Engineer: A loop cysteine, close to several helices, marks this site on a bacterial DUF2200 domain-containing protein. The binder is a nanobody, numbered sequentially along its chain.

Target: MAPHRIFGMTFASIYPHYVAKVERKGHTVEELHTVITWLTGYDEAGIAQTLADERTMEDFFAQAPAMNPHTGLITGVICGVRVEEIEDPLMQQIRWMDKLVDEVARGKKMTSILRAPAA

Starting nanobody: EVQLLESGGGEVQPGGSLRLSCAASGFTVSVYGMSWYRQAPGKQREWVSTIAIDGVTFYAESVKGRFTISRDNAKNTLYLQMSSLRAEDTAVYYCAAADPLDSLYNPEYRGDPEYWGQGTLVTVKP

The predicted pose of the binder on its target:
């Protein structure tokens, strides 16, 4: 499996597109950061650091403080691909983030976006 | 209001060339994945070409080597330079804008682009 070119792109180069996506649908950077934090464990300072040091998408996920243990509950289609069917671990991590950001933009309830096991 | 307005279509002989333009308003072309699609009479719409937000271009196999997608950010305009035209290239050509990250990953497996133009007719004489 050849490395995808997005692996070497910086998170700083991708982040403005996430912001634009949620904001043009009437949603906020706070909501965007909520899903990033839930997925990766980066807090506000961590997110700021990942933007400032221009780390790649590969490094962004490799250095994530705490990938959420419930990522296996993230299912569905993004960009024509079912996220649960992605085999490359890094591509899947990127697509998990893409899926959650898309759900923010579509106005899903935060309680539904942040997956949790049934009580 | 977002609008995409195609122009440059017309009649051409086989082997000829045309340049299509798509003027965008209400958004900046460089922040979307920009694509051309076409629909021949009685056929399903098919993807032709994409230029991703990072400027990397992709082409359907049927047009590779004959068509060139480009954009002019200063004019907020997308182009399709078509050469070596064939009868099977006859179609209405549409420009489309899609989620910027979709075009980086998988330009051919597009869901529904967010915005579409009205189309411009290209006719390549038999």
């Amino acid at each position: 499996m050849a490395p995808h070119r997005i692996f070497g792109m910086t998170f700083a180069s991708i982040y403005p597109h996430y912001v634009a996506k949620v904001e043009r649908k009437g949603h906020t950077v706070e909501e965007l950061h909520t899903v990033i934090t839930w997925l990766t464990g980066y807090d506000e300072a961590g997110i700021a650091q990942t933007l400032a040091d221009e780390r790649t998408m590969e490094d962004f996920f490799a250095q994530a403080p705490a990938m959420n243990p419930h990522t296996g509950l993230i299912t569905g289609v993004i960009c024509g691909v079912r996220v649960e069917e992605i085999e490359d671990p890094l591509m899947q991590q990127i697509r998990w983030m893409d899926k959650l950001v898309d759900e923010v933009a579509r106005g899903k309830k935060m309680t539904s976006i942040l997956r949790a096991p049934a009580a | 209001e977002v609008q995409l307005l195609e122009s440059g279509g017309g009649e051409v002989q086989p082997g000829g060339s045309l340049r299509l333009s798509c003027a965008a308003s209400g958004f900046t072309v460089s922040v979307y994945g920009m694509s051309w699609y076409r629909q021949a009479p009685g056929k399903q719409r098919e993807w032709v070409s994409t230029i991703a937000i990072d400027g990397v271009t992709f082409y359907a196999e049927s047009v590779k080597g004959r068509f060139t997608i480009s954009r002019d950010n200063a004019k907020n305009t997308l182009y399709l330079q078509m050469s070596s035209l064939r009868a099977e290239d006859t179609a209405v050509y549409y420009c489309a804008a899609a989620d910027p990250l979709d075009s980086l990953y998988n330009p051919e497996y597009r869901g529904d682009p967010e915005y579409w133009g009205q189309g411009t007719l290209v006719t390549v004489k038999p």

Analyst: Every structure and binding effect here is inferred by computation, not observed. The nanobody starts with its CDR1 loop against target H17 and R24, and CDR2 against target R5 and H17. CDR3 reaches target I14 and Y18, the cysteine C79, and the basic K21, R24 and K25. Each trial is compared with the baseline, the best design so far.

Engineer: What does Y32A/D99G/L101F do?

Analyst: Predicted binding is weaker. Binder Y32 hydrogen-bonds to target R24, binder D99 forms a salt bridge with target K21, and binder L101 rests against target I14 and Y18. The mutant has no reliable placement, so I can only infer that losing polar partners, crowding the leucine's space, or both are responsible.

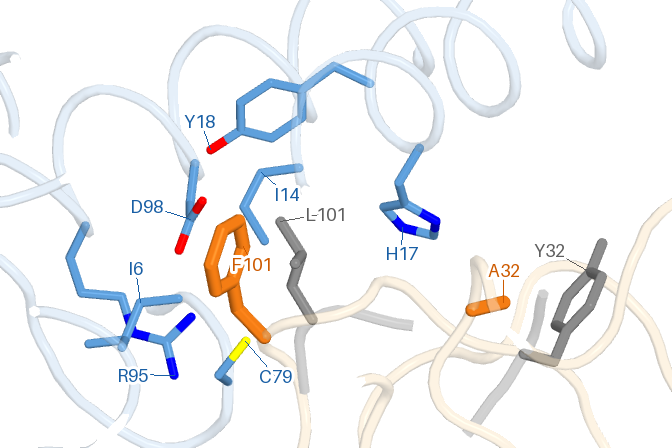
L101F/Y32A, with old side chains gray, new ones orange, and target residues including I14, H17 and Y18 blue. Each close-up shows one of several predicted models, with close polar atoms joined by dashes; a bond that most other predictions lack is treated as absent in the text.

Engineer: And A52Y/V56I/D99E?

Analyst: Computed binding goes down. In CDR2, A52 grazes target R5 and V56 lies against it, so larger residues may crowd that arginine. Binder E99 keeps the charge suited to target K21 but lengthens its reach. The new contacts are too uncertain to separate these effects.

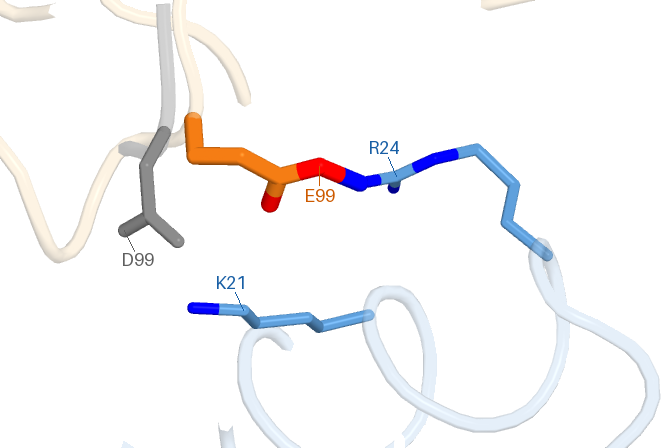
D99E beside target K21 and R24.

Engineer: What about exchanging acids, with D54E/E114D?

Analyst: Predicted binding is weaker, with no dependable pose. Binder D54 pairs with target R5, and binder E114 with target R24 and K25. Both charges are preserved, which suggests that side-chain length matters for at least one of these positions.

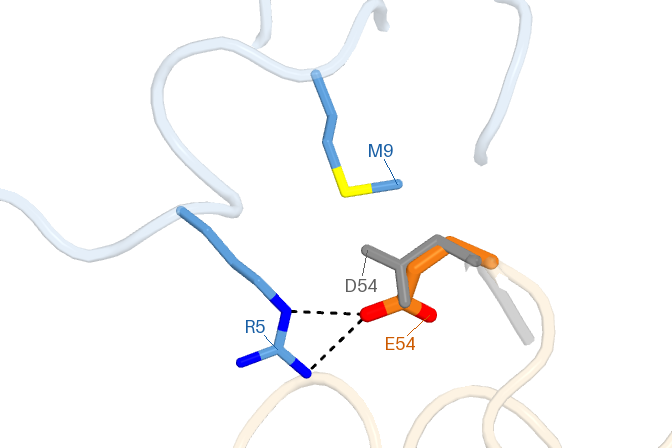
D54E with target R5 and M9.

Engineer: How does L104F/Y105F fare in CDR3?

Analyst: Down goes computed binding. Binder L104 touches target R5 and M9, while binder Y105 lies among target H4, I6, C79 and R95 and hydrogen-bonds to target D98. One mutation adds a bulky ring and the other removes a hydroxyl. Without a trustworthy structure, either could be the cause.

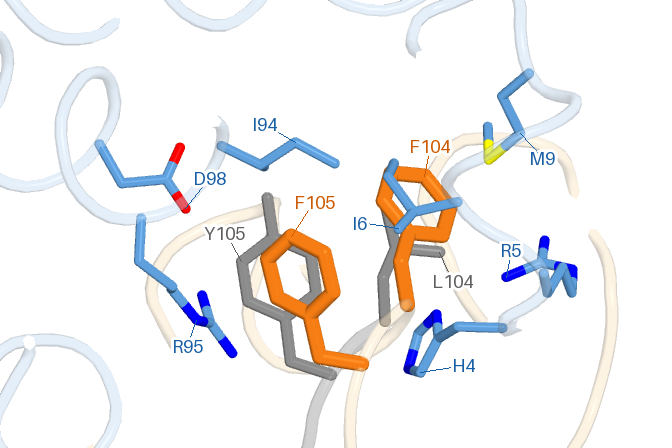
L104F/Y105F among target R5, I6, M9, R95 and D98.

Engineer: What happens with P100K/L101I/D102E?

Analyst: Predicted binding is weaker. In the baseline, this CDR3 stretch runs across target H17, then I14 and Y18, then C79. Losing proline may loosen the loop, and lysine brings positive charge toward an already basic helix, but the mutant's arrangement is unresolved.

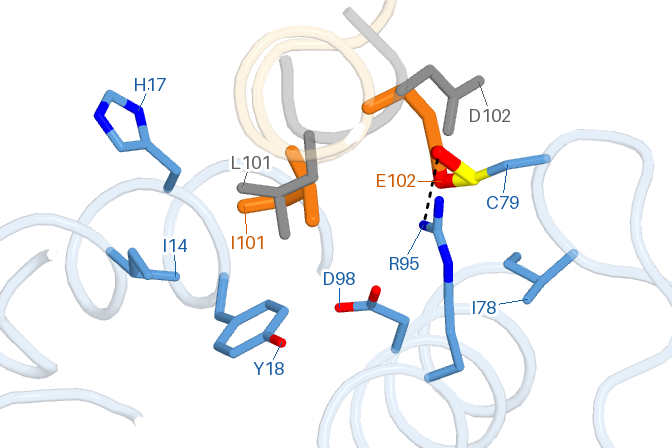
L101I/D102E with target I14, H17, Y18 and C79.

Engineer: And T28S/D102P?

Analyst: Computed binding is about level, so the baseline stays. Binder position 28, in CDR1, makes no lasting contact with either side chain. Binder P102 touches target C79 as the aspartate does, suggesting that this contact needs no charge.

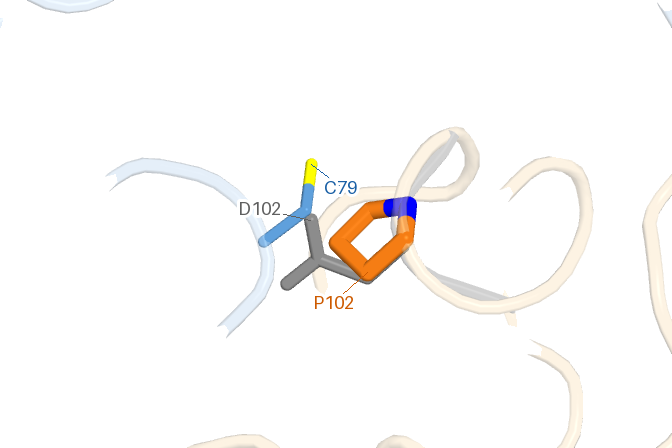
D102P next to target C79.

Engineer: What comes of I53L/D99G/L104I?

Analyst: Weaker predicted binding, and no settled placement. Glycine again removes the acid facing target K21. The other mutations shift side-chain branching where binder I53 meets target H17 and binder L104 meets target R5 and M9. Isomers can fit differently, though this trial isolates neither.

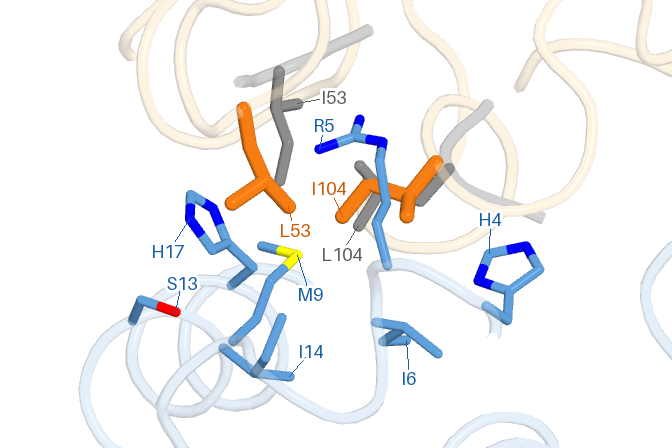
L104I/I53L with target R5, M9 and H17.

Engineer: How about Y32P/L101V/Y105G?

Analyst: Computed binding goes down. The binder gives up the tyrosines that hydrogen-bond to target R24 and D98, and shortens the side chain against target I14 and Y18. Lost contact surface is a plausible cause, as is altered loop shape, but no clear pose emerges.

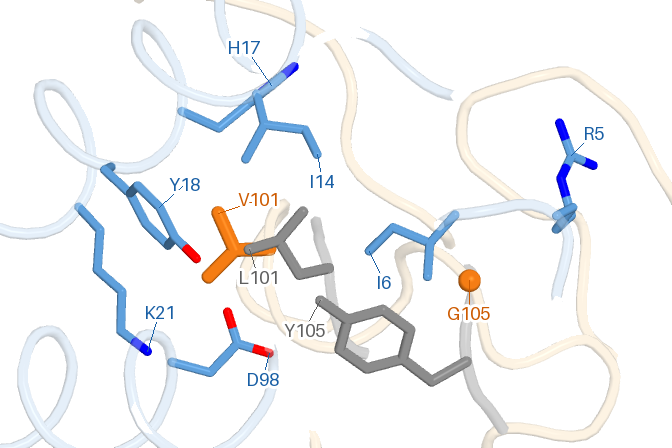
Y105G/L101V near target I6, I14, Y18 and D98.

Engineer: What does V31I/S103T/E114W do?

Analyst: Predicted binding is stronger, and this becomes the baseline. In CDR1, V31 touches only target H17, whereas I31 also reaches target P16 and A20 and makes a backbone hydrogen bond with H17. Binder W114 trades the salt bridges to target R24 and K25 for packing against K21 and R24, whose long side chains can support an aromatic ring. Binder position 103 still only brushes target R5, and binder Y32 loses its hold on target R24. The gain probably comes from I31, W114 or both.

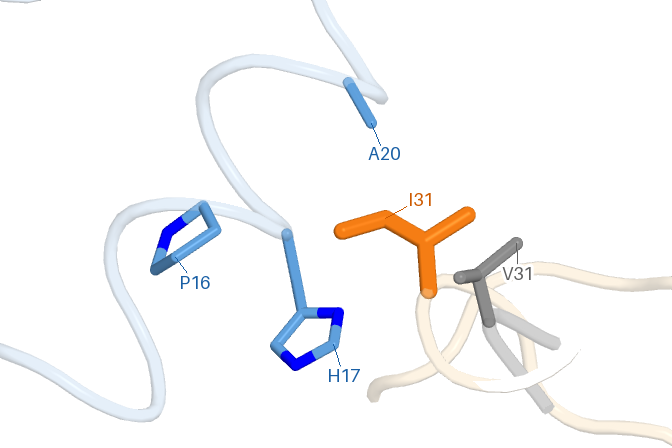
V31I with target P16, H17 and A20.

Engineer: From there, what about D102R/T103G/W114E?

Analyst: Computed binding goes down sharply, and the binder cannot be placed reliably. Binder D102 and T103 only skim target C79 and R5, while binder W114 covers target K21 and R24. Removing that ring may matter, but so may the charge reversal or glycine's flexibility.

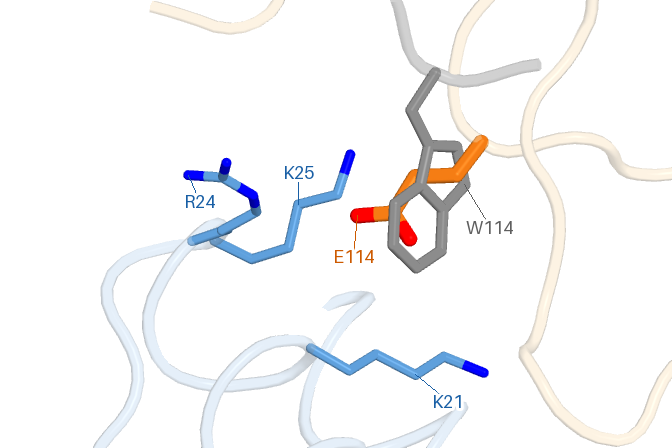
W114E beside target K21, R24 and K25.

Engineer: And I53T/D102T/L104T?

Analyst: Predicted binding is weaker. Binder I53 and L104 offer hydrocarbon surface to target H17 and M9 respectively, while binder D102 hardly meets target C79. Smaller, more polar threonine may replace those hydrophobic residues poorly, although its contacts remain undetermined.

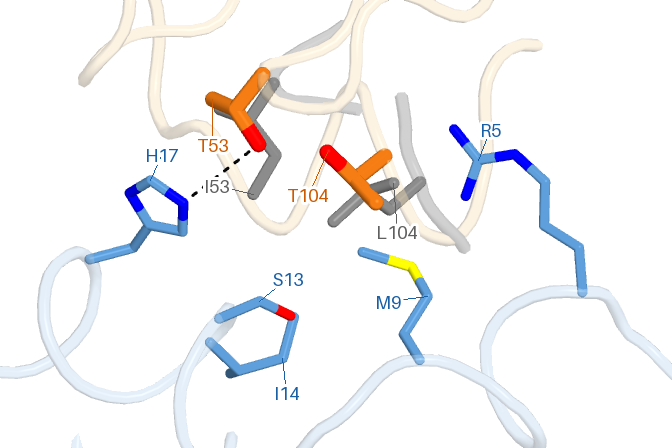
L104T/I53T with target R5, M9 and H17.

Engineer: How does I53Q/Y105S fare?

Analyst: Predicted binding is much weaker, with no credible pose. Binder Y105 sits against target I6, M91, I94, R95 and D98, a space serine is too small to span. Glutamine also puts a polar group where binder I53 meets target H17. Both changes plausibly cost hydrophobic packing.

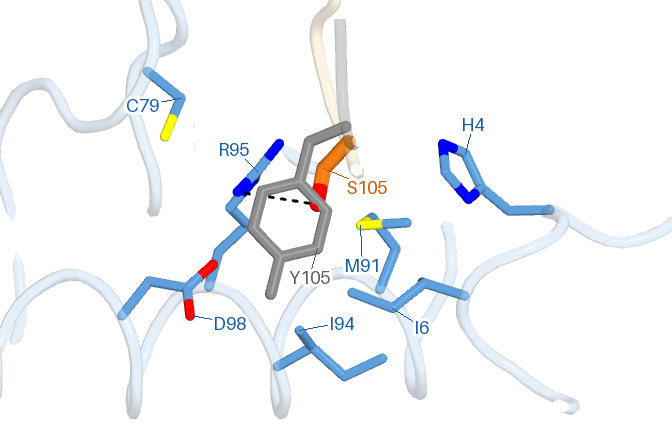
Y105S among target I6, M91, I94, R95 and D98.

Engineer: What happens with L104V/Y105L?

Analyst: Computed binding goes up, and both mutations carry forward. Binder V104 contacts target I6 instead of M9, and its backbone hydrogen bond moves from target R5 to H4. Binder L105 loses the hydrogen bond to target D98 but still lies against I6, R95 and D98, adding backbone hydrogen bonds with target H4 and R95. Binder N106 also gains a hydrogen bond to the backbone of target C79. The loop seems to reseat, making the tyrosine dispensable here.

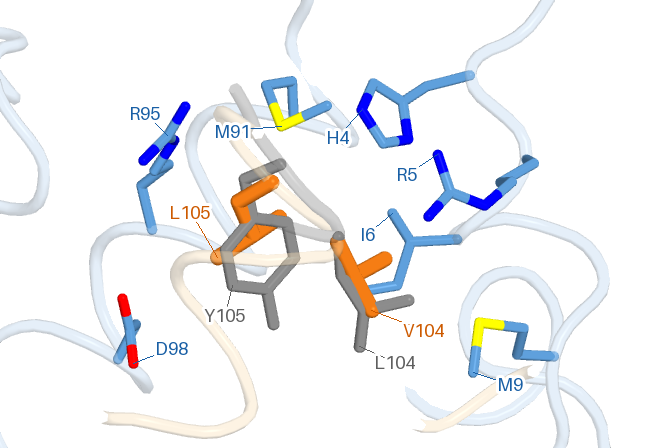
L104V/Y105L with target H4, I6, R95 and D98.

Engineer: And T28S/V104L/N106Y?

Analyst: Predicted binding is stronger, giving a new baseline. Binder Y106 exchanges that hydrogen bond for broader contact with target C79, V81 and R95. The restored binder L104 reaches target I6 and M9, while binder S28 has no steady partner. Binder D102 gains a salt bridge to target R95, and binder Y115 a hydrogen bond to target R24. These changes apparently outweigh binder L105 leaving target D98 and binder Y109 leaving target G80.

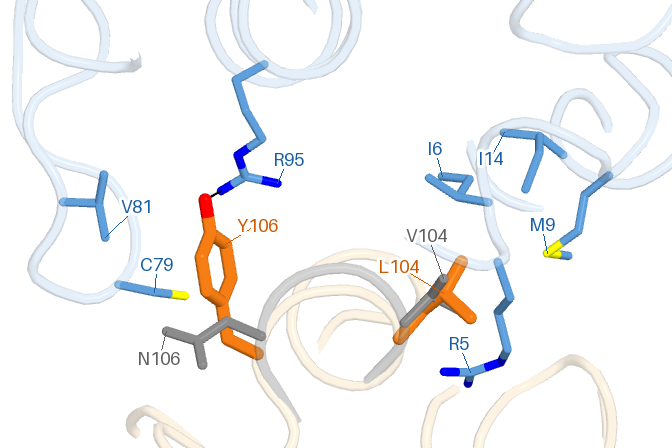
V104L/N106Y with target I6, M9, C79, V81 and R95.

Engineer: What about D54E/Y106F/Y109L?

Analyst: Computed binding goes far down. The mutations lengthen the acid paired with target R5, strip the hydroxyl from the ring against target C79, V81 and R95, and remove another ring touching C79. With the new geometry uncertain, the contacts do not explain so large a drop.

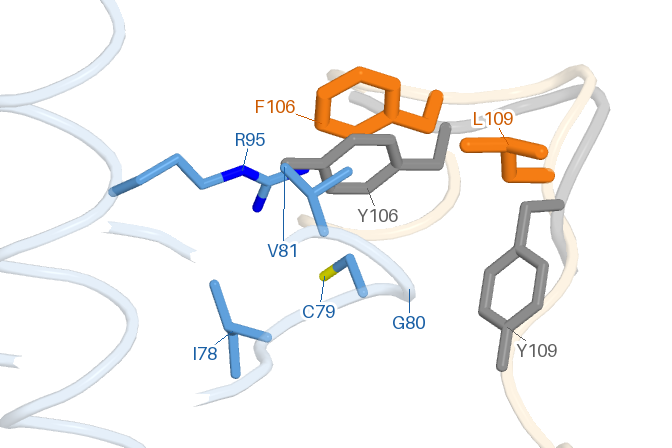
Y106F/Y109L near target C79, V81 and R95.

Engineer: What comes of D102Y/Y106D/W114E?

Analyst: Much weaker predicted binding. Binder Y102 still touches target C79 but loses the salt bridge to target R95. Binder D106 and E114 make no stable contact, so nearby positive charge seems insufficient for acids to replace these rings. The binder also shifts: its I31 loses target A20 and the hydrogen bond with H17, its I53 moves from target H17 to M9, and its L101 picks up target I6.

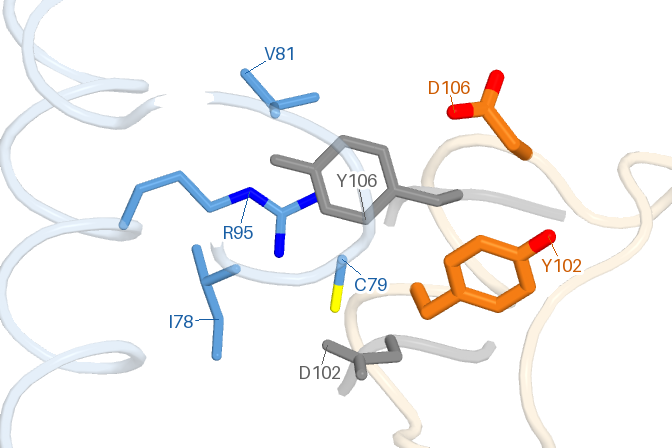
D102Y/Y106D with target C79, V81 and R95.

Engineer: And I53P/D99P?

Analyst: Computed binding goes down steeply, leaving no convincing pose. Binder D99 sits near the like charge of binder D102, but any relief comes at the cost of its salt bridge to target K21. The isoleucine against target H17 also goes, and prolines may distort CDR2 and CDR3.

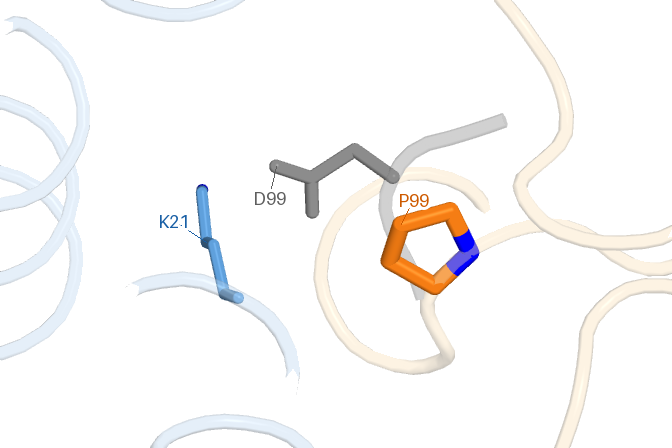
D99P beside target K21.

Engineer: Which design comes out best?

Analyst: The one carrying T28S/V31I/S103T/Y105L/N106Y/E114W. Its predicted binding is far stronger than the starting design's, and its interface is modelled with confidence.

Final nanobody: EVQLLESGGGEVQPGGSLRLSCAASGFSVSIYGMSWYRQAPGKQREWVSTIAIDGVTFYAESVKGRFTISRDNAKNTLYLQMSSLRAEDTAVYYCAAADPLDTLLYPEYRGDPWYWGQGTLVTVKP

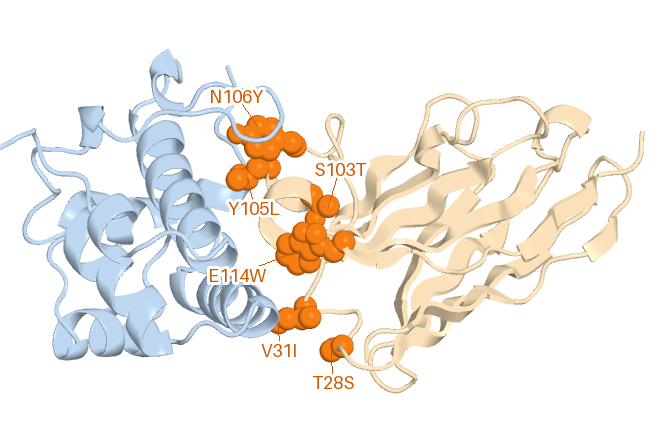
The final complex, with the target pale blue, the binder pale orange, and side chains that differ from the start as orange spheres.

Engineer: What does this target want from a binder?

Analyst: The predictions favor fitted hydrophobic surface with well-placed acids. Along the target helix, that means binder I31, I53 and P100 around target H17, and binder L101 against target I14 and Y18. Binder leucines at 104 and 105 cover target I6, M9, M91 and R95. Aromatic rings suit the cysteine loop and the basic side chains: binder Y106 and Y109 at target C79, binder Y32, W114 and Y115 at target R24, and binder F58, alongside V56, at target R5. Binder aspartates at 54, 99 and 102 pair with target R5, K21 and R95 respectively.

The predictions disfavor designs that replace binder I53, D54, D99 or L101, shrink position 105 to glycine or serine, or put acids in place of the rings at 106 and 114. Because every trial combines mutations, these preferences remain inferences about individual positions.